The target is a type II toxin-antitoxin system VapC family toxin from Verrucomicrobiota.

Target sequence: MKSVAVRAWLLDTHALLWALYADRRLSPAAKRHIDGELPVYYATVSFWEIALKRGGKGFDFEIEDDWDIVIPRALEEAGIIRLDLEARDCRRMEDLPLHHRDPFDRMLAAQALRRRFGIVSRDTCFDGYGVVRGW

Starting binder: MRRWFSRDDPAWRAAIARKLRRLLELVASGDVDPEEAAAYREFYRRHRDIENLSPEAERLLEA

All structures and binding outcomes here are computed predictions, and none has been measured in an experiment.

Round 1 swaps M1->V in the binder's opening loop, and predicted binding is essentially unchanged. Methionine only grazes the target's E64, whereas valine rests against target L20, Y21, V70 and A74 and hydrogen-bonds to E64 through its backbone. The added contact brings no advantage, perhaps because a chain end shifts easily. The starting design remains the baseline, the best so far, on which each new round is built.

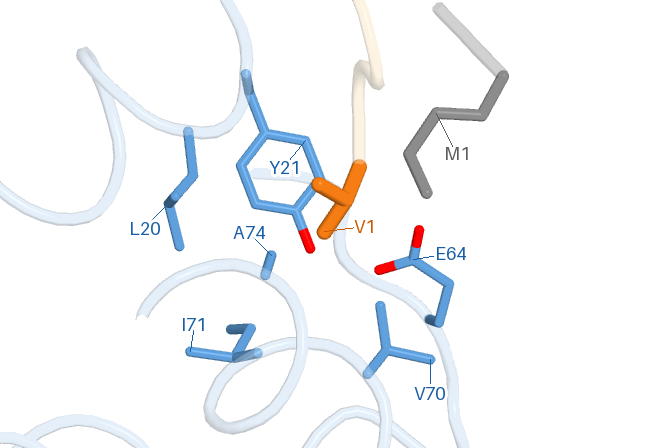
M1->V near target L20, Y21, E64, V70 and A74, with the old binder laid onto the new pose; old side chains are gray, new ones orange and target residues blue. The close-ups each come from a single predicted structure, whose polar contacts are dashed; the description keeps to bonds found in a majority of the models.

Round 2 tries E36->R/R46->E in the binder's second helix, and computed binding drops sharply. In the baseline, E36 forms a salt bridge with target R7, and R46 forms one with target E76. The variant cannot be placed reliably on the target at all. Each reversal would bring like charges together, a plausible cause, though their separate costs are unknown. Both are discarded.

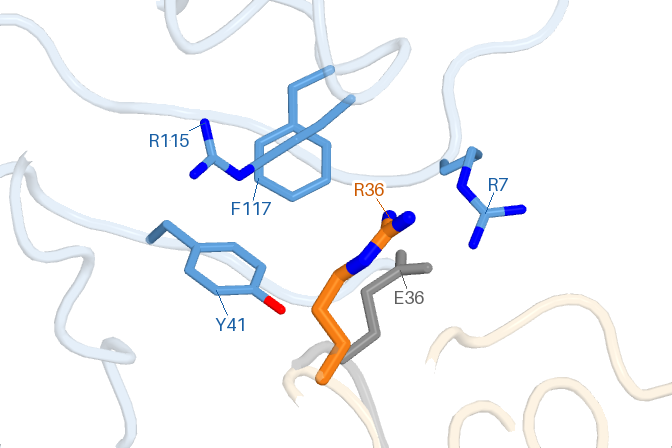
E36->R near target R7, Y41, R115 and F117, with the variant laid onto the earlier design's pose.

Round 3, R3->H/F5->Y in the opening loop, is predicted to improve binding. Histidine brushes target L20 as arginine did, and tyrosine lies against target A78 as phenylalanine did. Farther away, binder D31 gains a salt bridge with target R116. The local contacts do not explain the gain, and neither swap can be credited alone. Both enter the baseline.

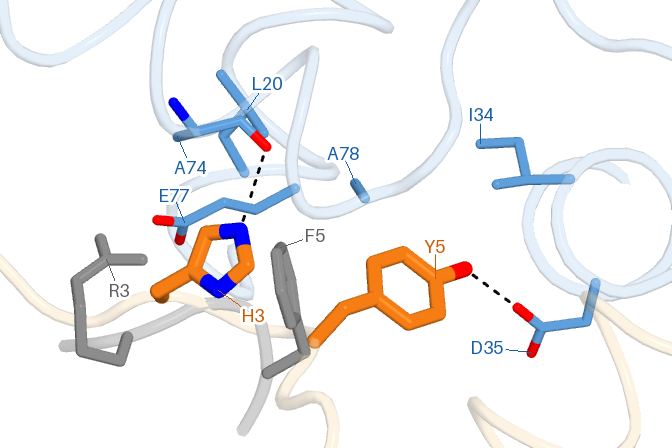
R3->H/F5->Y with target L20, I34, D35, A74, E77 and A78.

Round 4 makes the single swap L23->M in the first helix and gives a large predicted gain. Both side chains sit against target P39. Methionine is also hydrophobic, but it is unbranched and more flexible, so it may fit the proline ring better. Elsewhere, binder M1 reaches target V70 and binder E36 meets target F117, while binder A15 leaves target D35. M23 is carried forward.

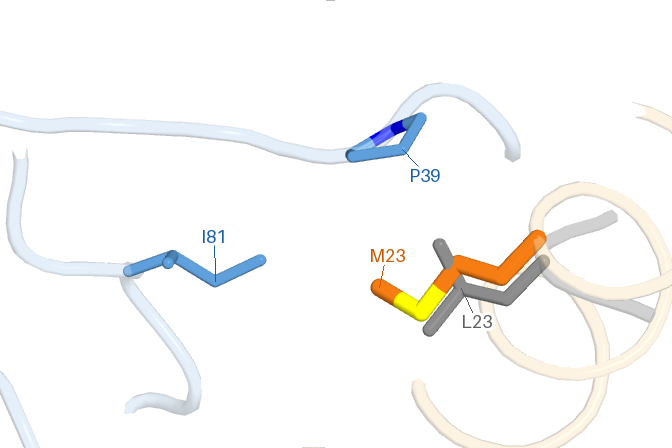
L23->M with target P39 and I81.

In round 5, L26->M, one helical turn along, ranks about level with the baseline. The side chain moves from target P39 to target R7. Binder A15 regains target D35, but binder Y40 loses its hydrogen bond and packing with target Y41, and binder E36 leaves target F117. These shifts may offset one another. Leucine stays.

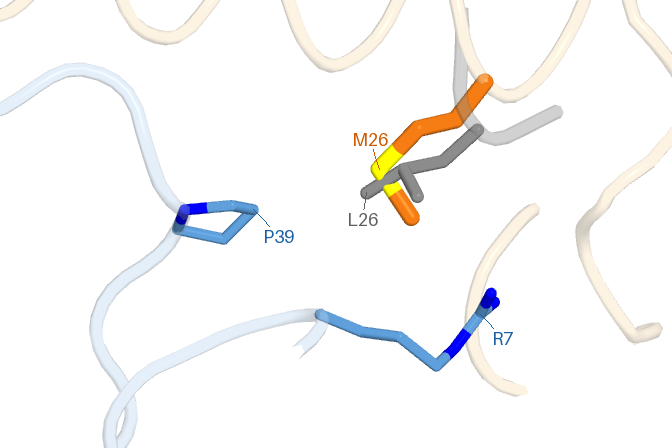
L26->M with target R7 and P39.

Round 6 tests W4->Y in the opening loop, with no real change in predicted affinity. Tryptophan lies against target A22 and K31, while the smaller tyrosine touches target A19 instead. Either aromatic ring seems able to find a resting place here, and the baseline keeps tryptophan.

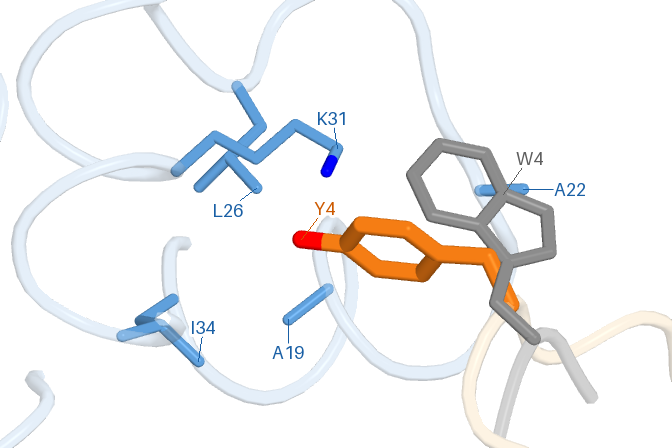
W4->Y with target A19, A22, L26, K31 and I34.

Round 7 combines R22->Y/L26->M in the first helix with H47->F in the second, and computed binding goes up. Y22 gives up arginine's salt bridge with target E37, but keeps contact with E37 and L38, reaches P39 and hydrogen-bonds to the backbone of target R7. M26 leaves P39 and only skims R7. F47 settles against target G79, where histidine had no lasting contact; glycine has no side chain, so it leaves room for a flat ring. Since L26->M was neutral alone, the aromatic swaps are the likelier contributors, though neither is isolated. All three join the baseline.

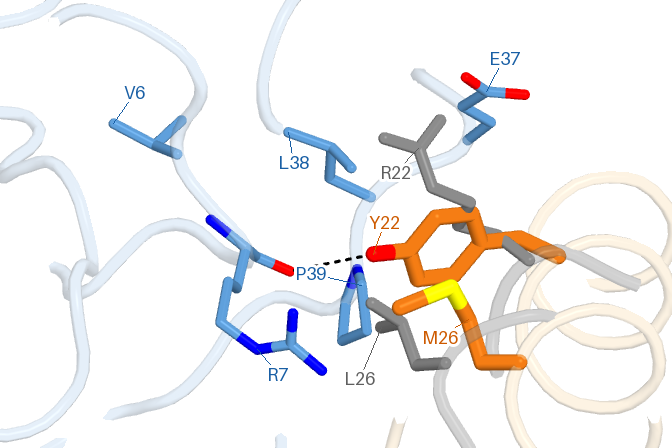
R22->Y/L26->M with target V6, R7, E37, L38 and P39.

Round 8, R2->S/W12->F/Y22->R, leaves computed binding about where it was. S2 makes a backbone hydrogen bond with target L20 and contacts target Y21 and A22, whereas arginine scarcely met the target. In the first helix, F12 still covers target A78 but cannot make tryptophan's hydrogen bond to its backbone. R22 recovers the salt bridge with target E37 and loses P39 and the R7 backbone. Tyrosine therefore seems dispensable at binder position 22, at least in this combination. The baseline is unchanged.

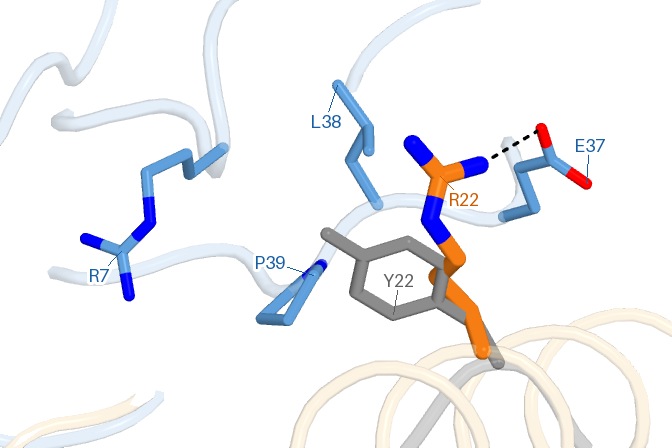
Y22->R with target R7, E37, L38 and P39.

Round 9 pairs R2->S/W4->Y, and the ranking holds steady. Serine, like arginine, just brushes target L20 and Y21. Y4 keeps tryptophan's contacts with target A22 and K31, adds A19, hydrogen-bonds to K31 and D35, and makes a backbone hydrogen bond with L20. Exposed hydrogen bonds often add little because they replace bonds to water, which may apply here. Neither swap is kept.

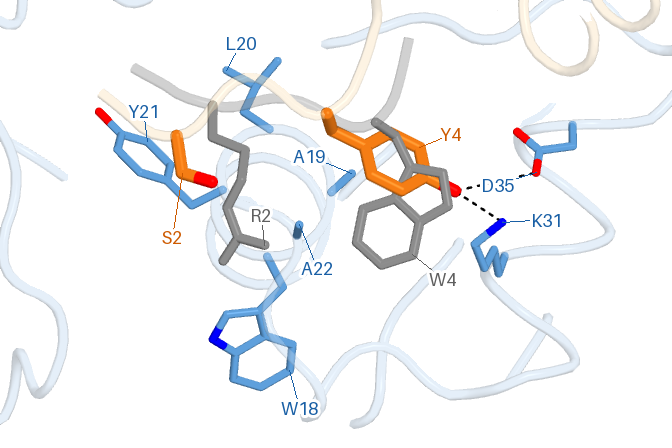
R2->S/W4->Y with target W18, A19, L20, Y21, A22, K31 and D35.

With R2->S/H3->D/W12->F in round 10, predicted affinity is about the same. S2 forms a backbone hydrogen bond with target L20 and touches target A22. D3 loses the contact that histidine now makes with target A74, and F12 stays on target A78 without the hydrogen bond. Those lost interactions appear minor, unless serine compensates for them. The baseline stands.

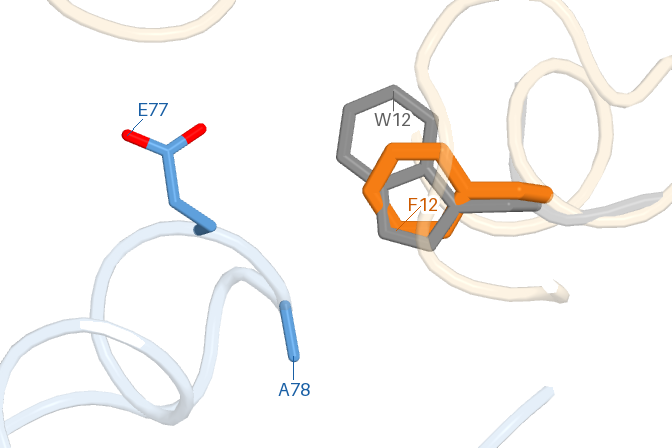
W12->F with target E77 and A78.

Round 11 introduces W4->Y/A15->S, for neither a predicted gain nor a loss. This time Y4 trades the contacts with target A22 and K31 for just a backbone hydrogen bond with target L20. In the first helix, S15 keeps alanine's contact with target D35 and adds a hydrogen bond to its backbone. Binder K19 meanwhile loses its hydrogen bond to target L38, though it lies against that residue, so one polar contact may simply replace another. The swaps are dropped.

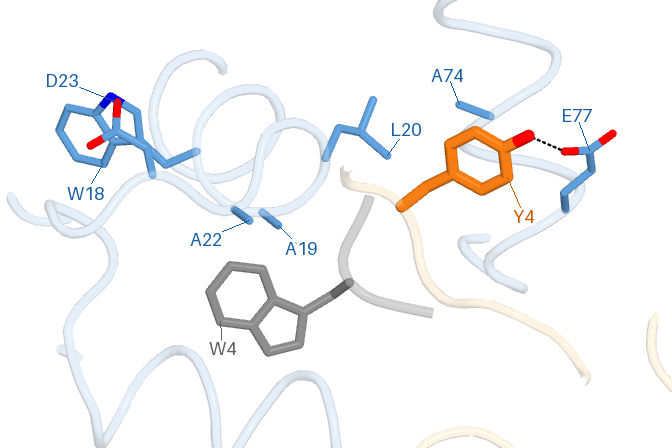
W4->Y with target W18, A19, L20, A22, D23, A74 and E77.

Round 12 makes Y22->R/V27->I in the first helix and ranks far lower. R22 forms a salt bridge with target E37 but lacks tyrosine's contacts with L38, P39 and the R7 backbone. Neither valine nor isoleucine at position 27 holds a contact with the target. Binder M23 also comes off P39, and binder D31 loses its hydrogen bond and salt bridge with R7. Because R22 was tolerated in round 8, the bulkier I27, alone or with R22, may be disturbing how this helix sits. Both are set aside.

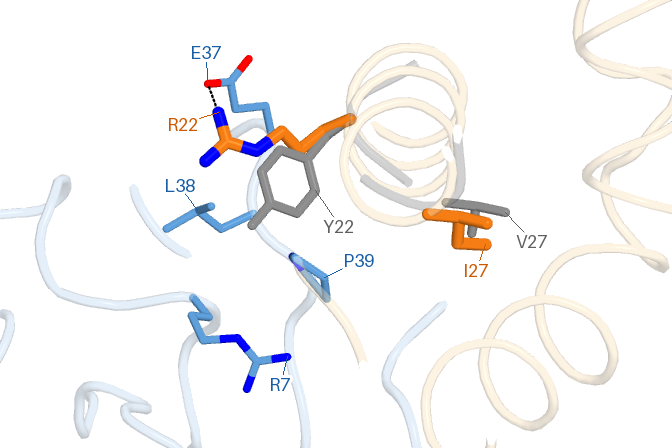
Y22->R/V27->I with target R7, E37, L38 and P39.

Round 13 tests W12->F alone, and computed binding hardly moves. Phenylalanine keeps the contact with target A78 and gives up the hydrogen bond to its backbone, while binder W4 shifts from target K31 to L20. The isolated swap suggests that this hydrogen bond is not needed when a ring still covers A78. W12 remains.

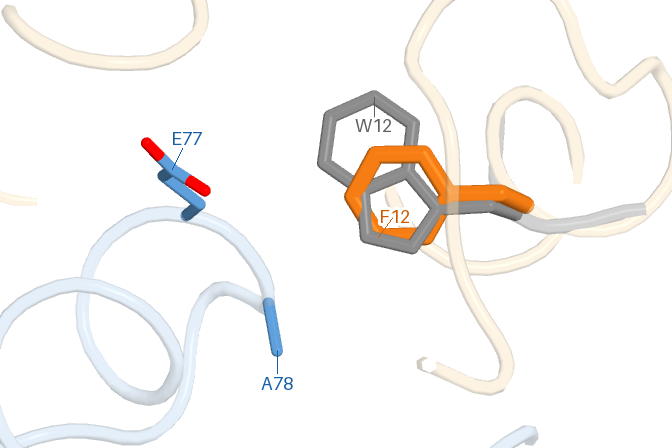
W12->F with target E77 and A78.

Round 14 changes the second helix with E35->F/E36->D/F43->Y, and predicted affinity is much lower. F35 exchanges a salt bridge with target R115 for contact with target Y41 and L83. D36 still pairs with target R7, and Y43 lies against target G79 and I81 as phenylalanine did. Binder D31, however, loses its hydrogen bond and salt bridge with R7. Removing an acid and shortening another may weaken the match to this arginine-rich surface, although the blame cannot be divided among the swaps. None is kept.

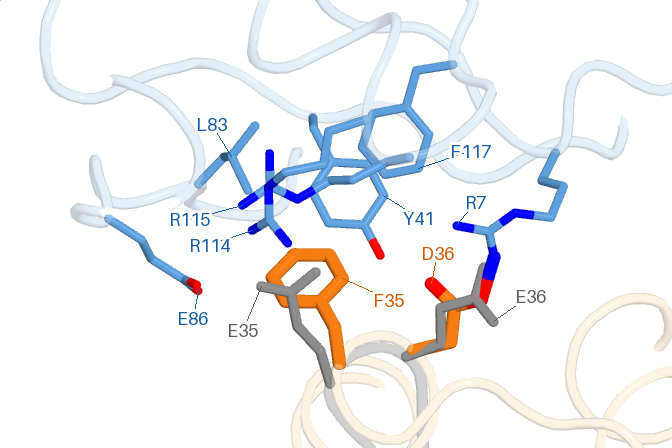
E35->F/E36->D with target R7, Y41, L83, E86, R114, R115 and F117.

In round 15, W12->F/A15->S ranks alongside the baseline. As before, F12 touches target A78 without a hydrogen bond, S15 gains one to the backbone of target D35, and binder K19 loses its own to target L38. Both positions seem to accept these modest changes without benefit, so the baseline carries on.

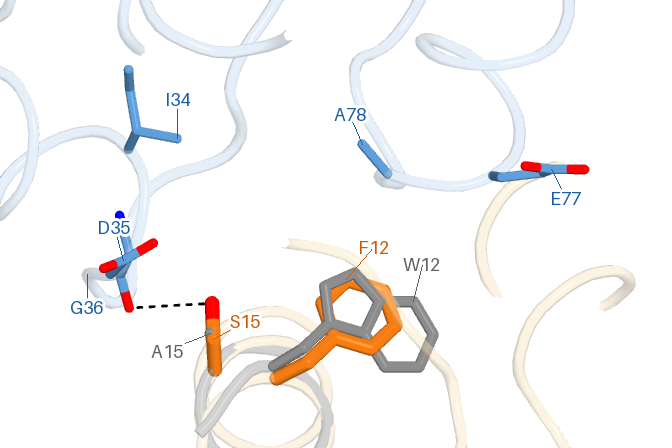
W12->F/A15->S with target I34, D35, G36, E77 and A78.

Round 16, M1->R/E36->L/A39->L, is predicted to impair binding. R1 hydrogen-bonds to target Y21 and pairs with target E64, but abandons the contacts methionine now has with target L20, V70 and A74. In the second helix, L36 touches target F117 in place of the salt bridge with R7, and L39 presses against target Y41 and I81, which alanine hardly reached. Binder D31 loses its R7 salt bridge too. The added hydrophobic contact may not repay the lost charge pairing, though no swap is isolated. All are discarded.

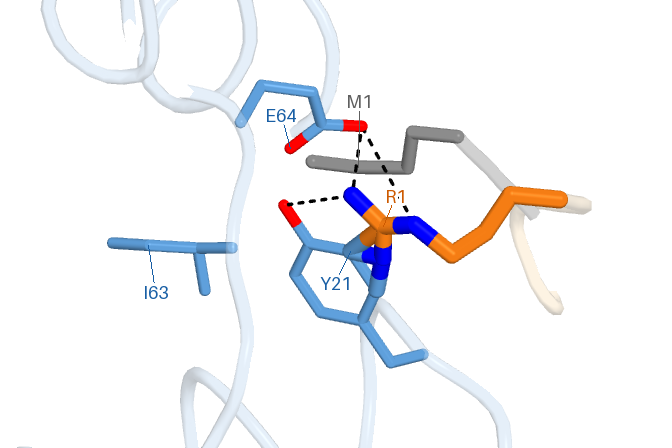
M1->R with target Y21, I63 and E64, the old binder laid onto the new pose.

Round 17 tries R2->S alone, with no appreciable effect on predicted binding. Arginine grazes target L20 and Y21, and serine only L20. This loop position seems to contribute little with either side chain, and R2 stays.

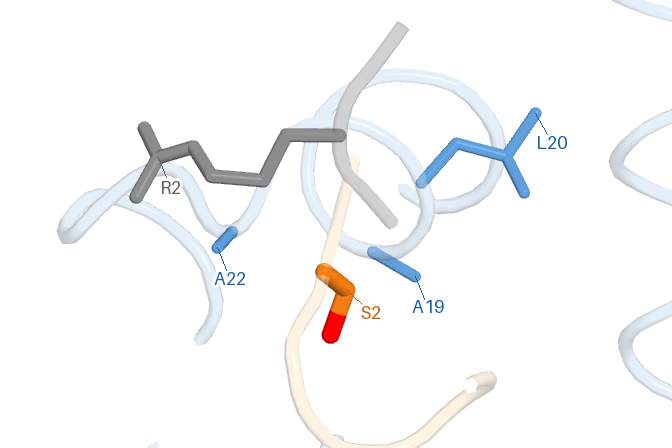
R2->S with target A19, L20 and A22, the old binder laid onto the new pose.

The best design overall comes from round 7 and carries R3->H/F5->Y/R22->Y/L23->M/L26->M/H47->F. It ranks far higher than the start, and its interface is predicted with confidence.

Final binder: MRHWYSRDDPAWRAAIARKLRYMLEMVASGDVDPEEAAAYREFYRRFRDIENLSPEAERLLEA

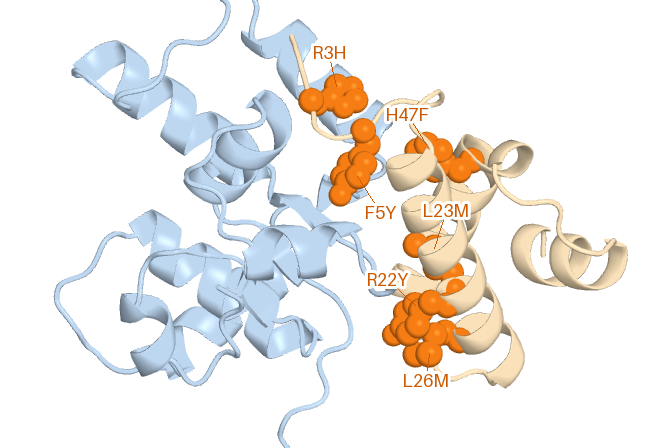
The whole final complex, with the target pale blue, the binder pale orange and side chains that differ from the start as orange spheres.

Against this target, the predictions favor hydrophobic cover around target P39 and G79, flanked by complementary charges. Methionine at binder position 23, against P39, is the clearest single gain. Binder Y40 and Y22 also meet P39, though arginine can be tolerated at 22, and binder F43 and F47 lie over G79. Binder R18 and K19 hydrogen-bond to the target backbone between I34 and L38, but they were never varied, so their importance is untested.

The favored designs keep acids at binder positions 31 and 36 for target R7, an acid at 35 for target R115, and arginine at 46 for target E76. Every variant with a predicted loss gives up either the D31 salt bridge with R7 or a reliable pose altogether. On this evidence, which comes from combined swaps, avoid reversing these charges or replacing the acids with hydrophobic residues, and be wary of extra bulk at position 27. Binder positions 2, 4, 12 and 15 accept the alternatives tried, but extra contacts and hydrogen bonds there bring no predicted gain.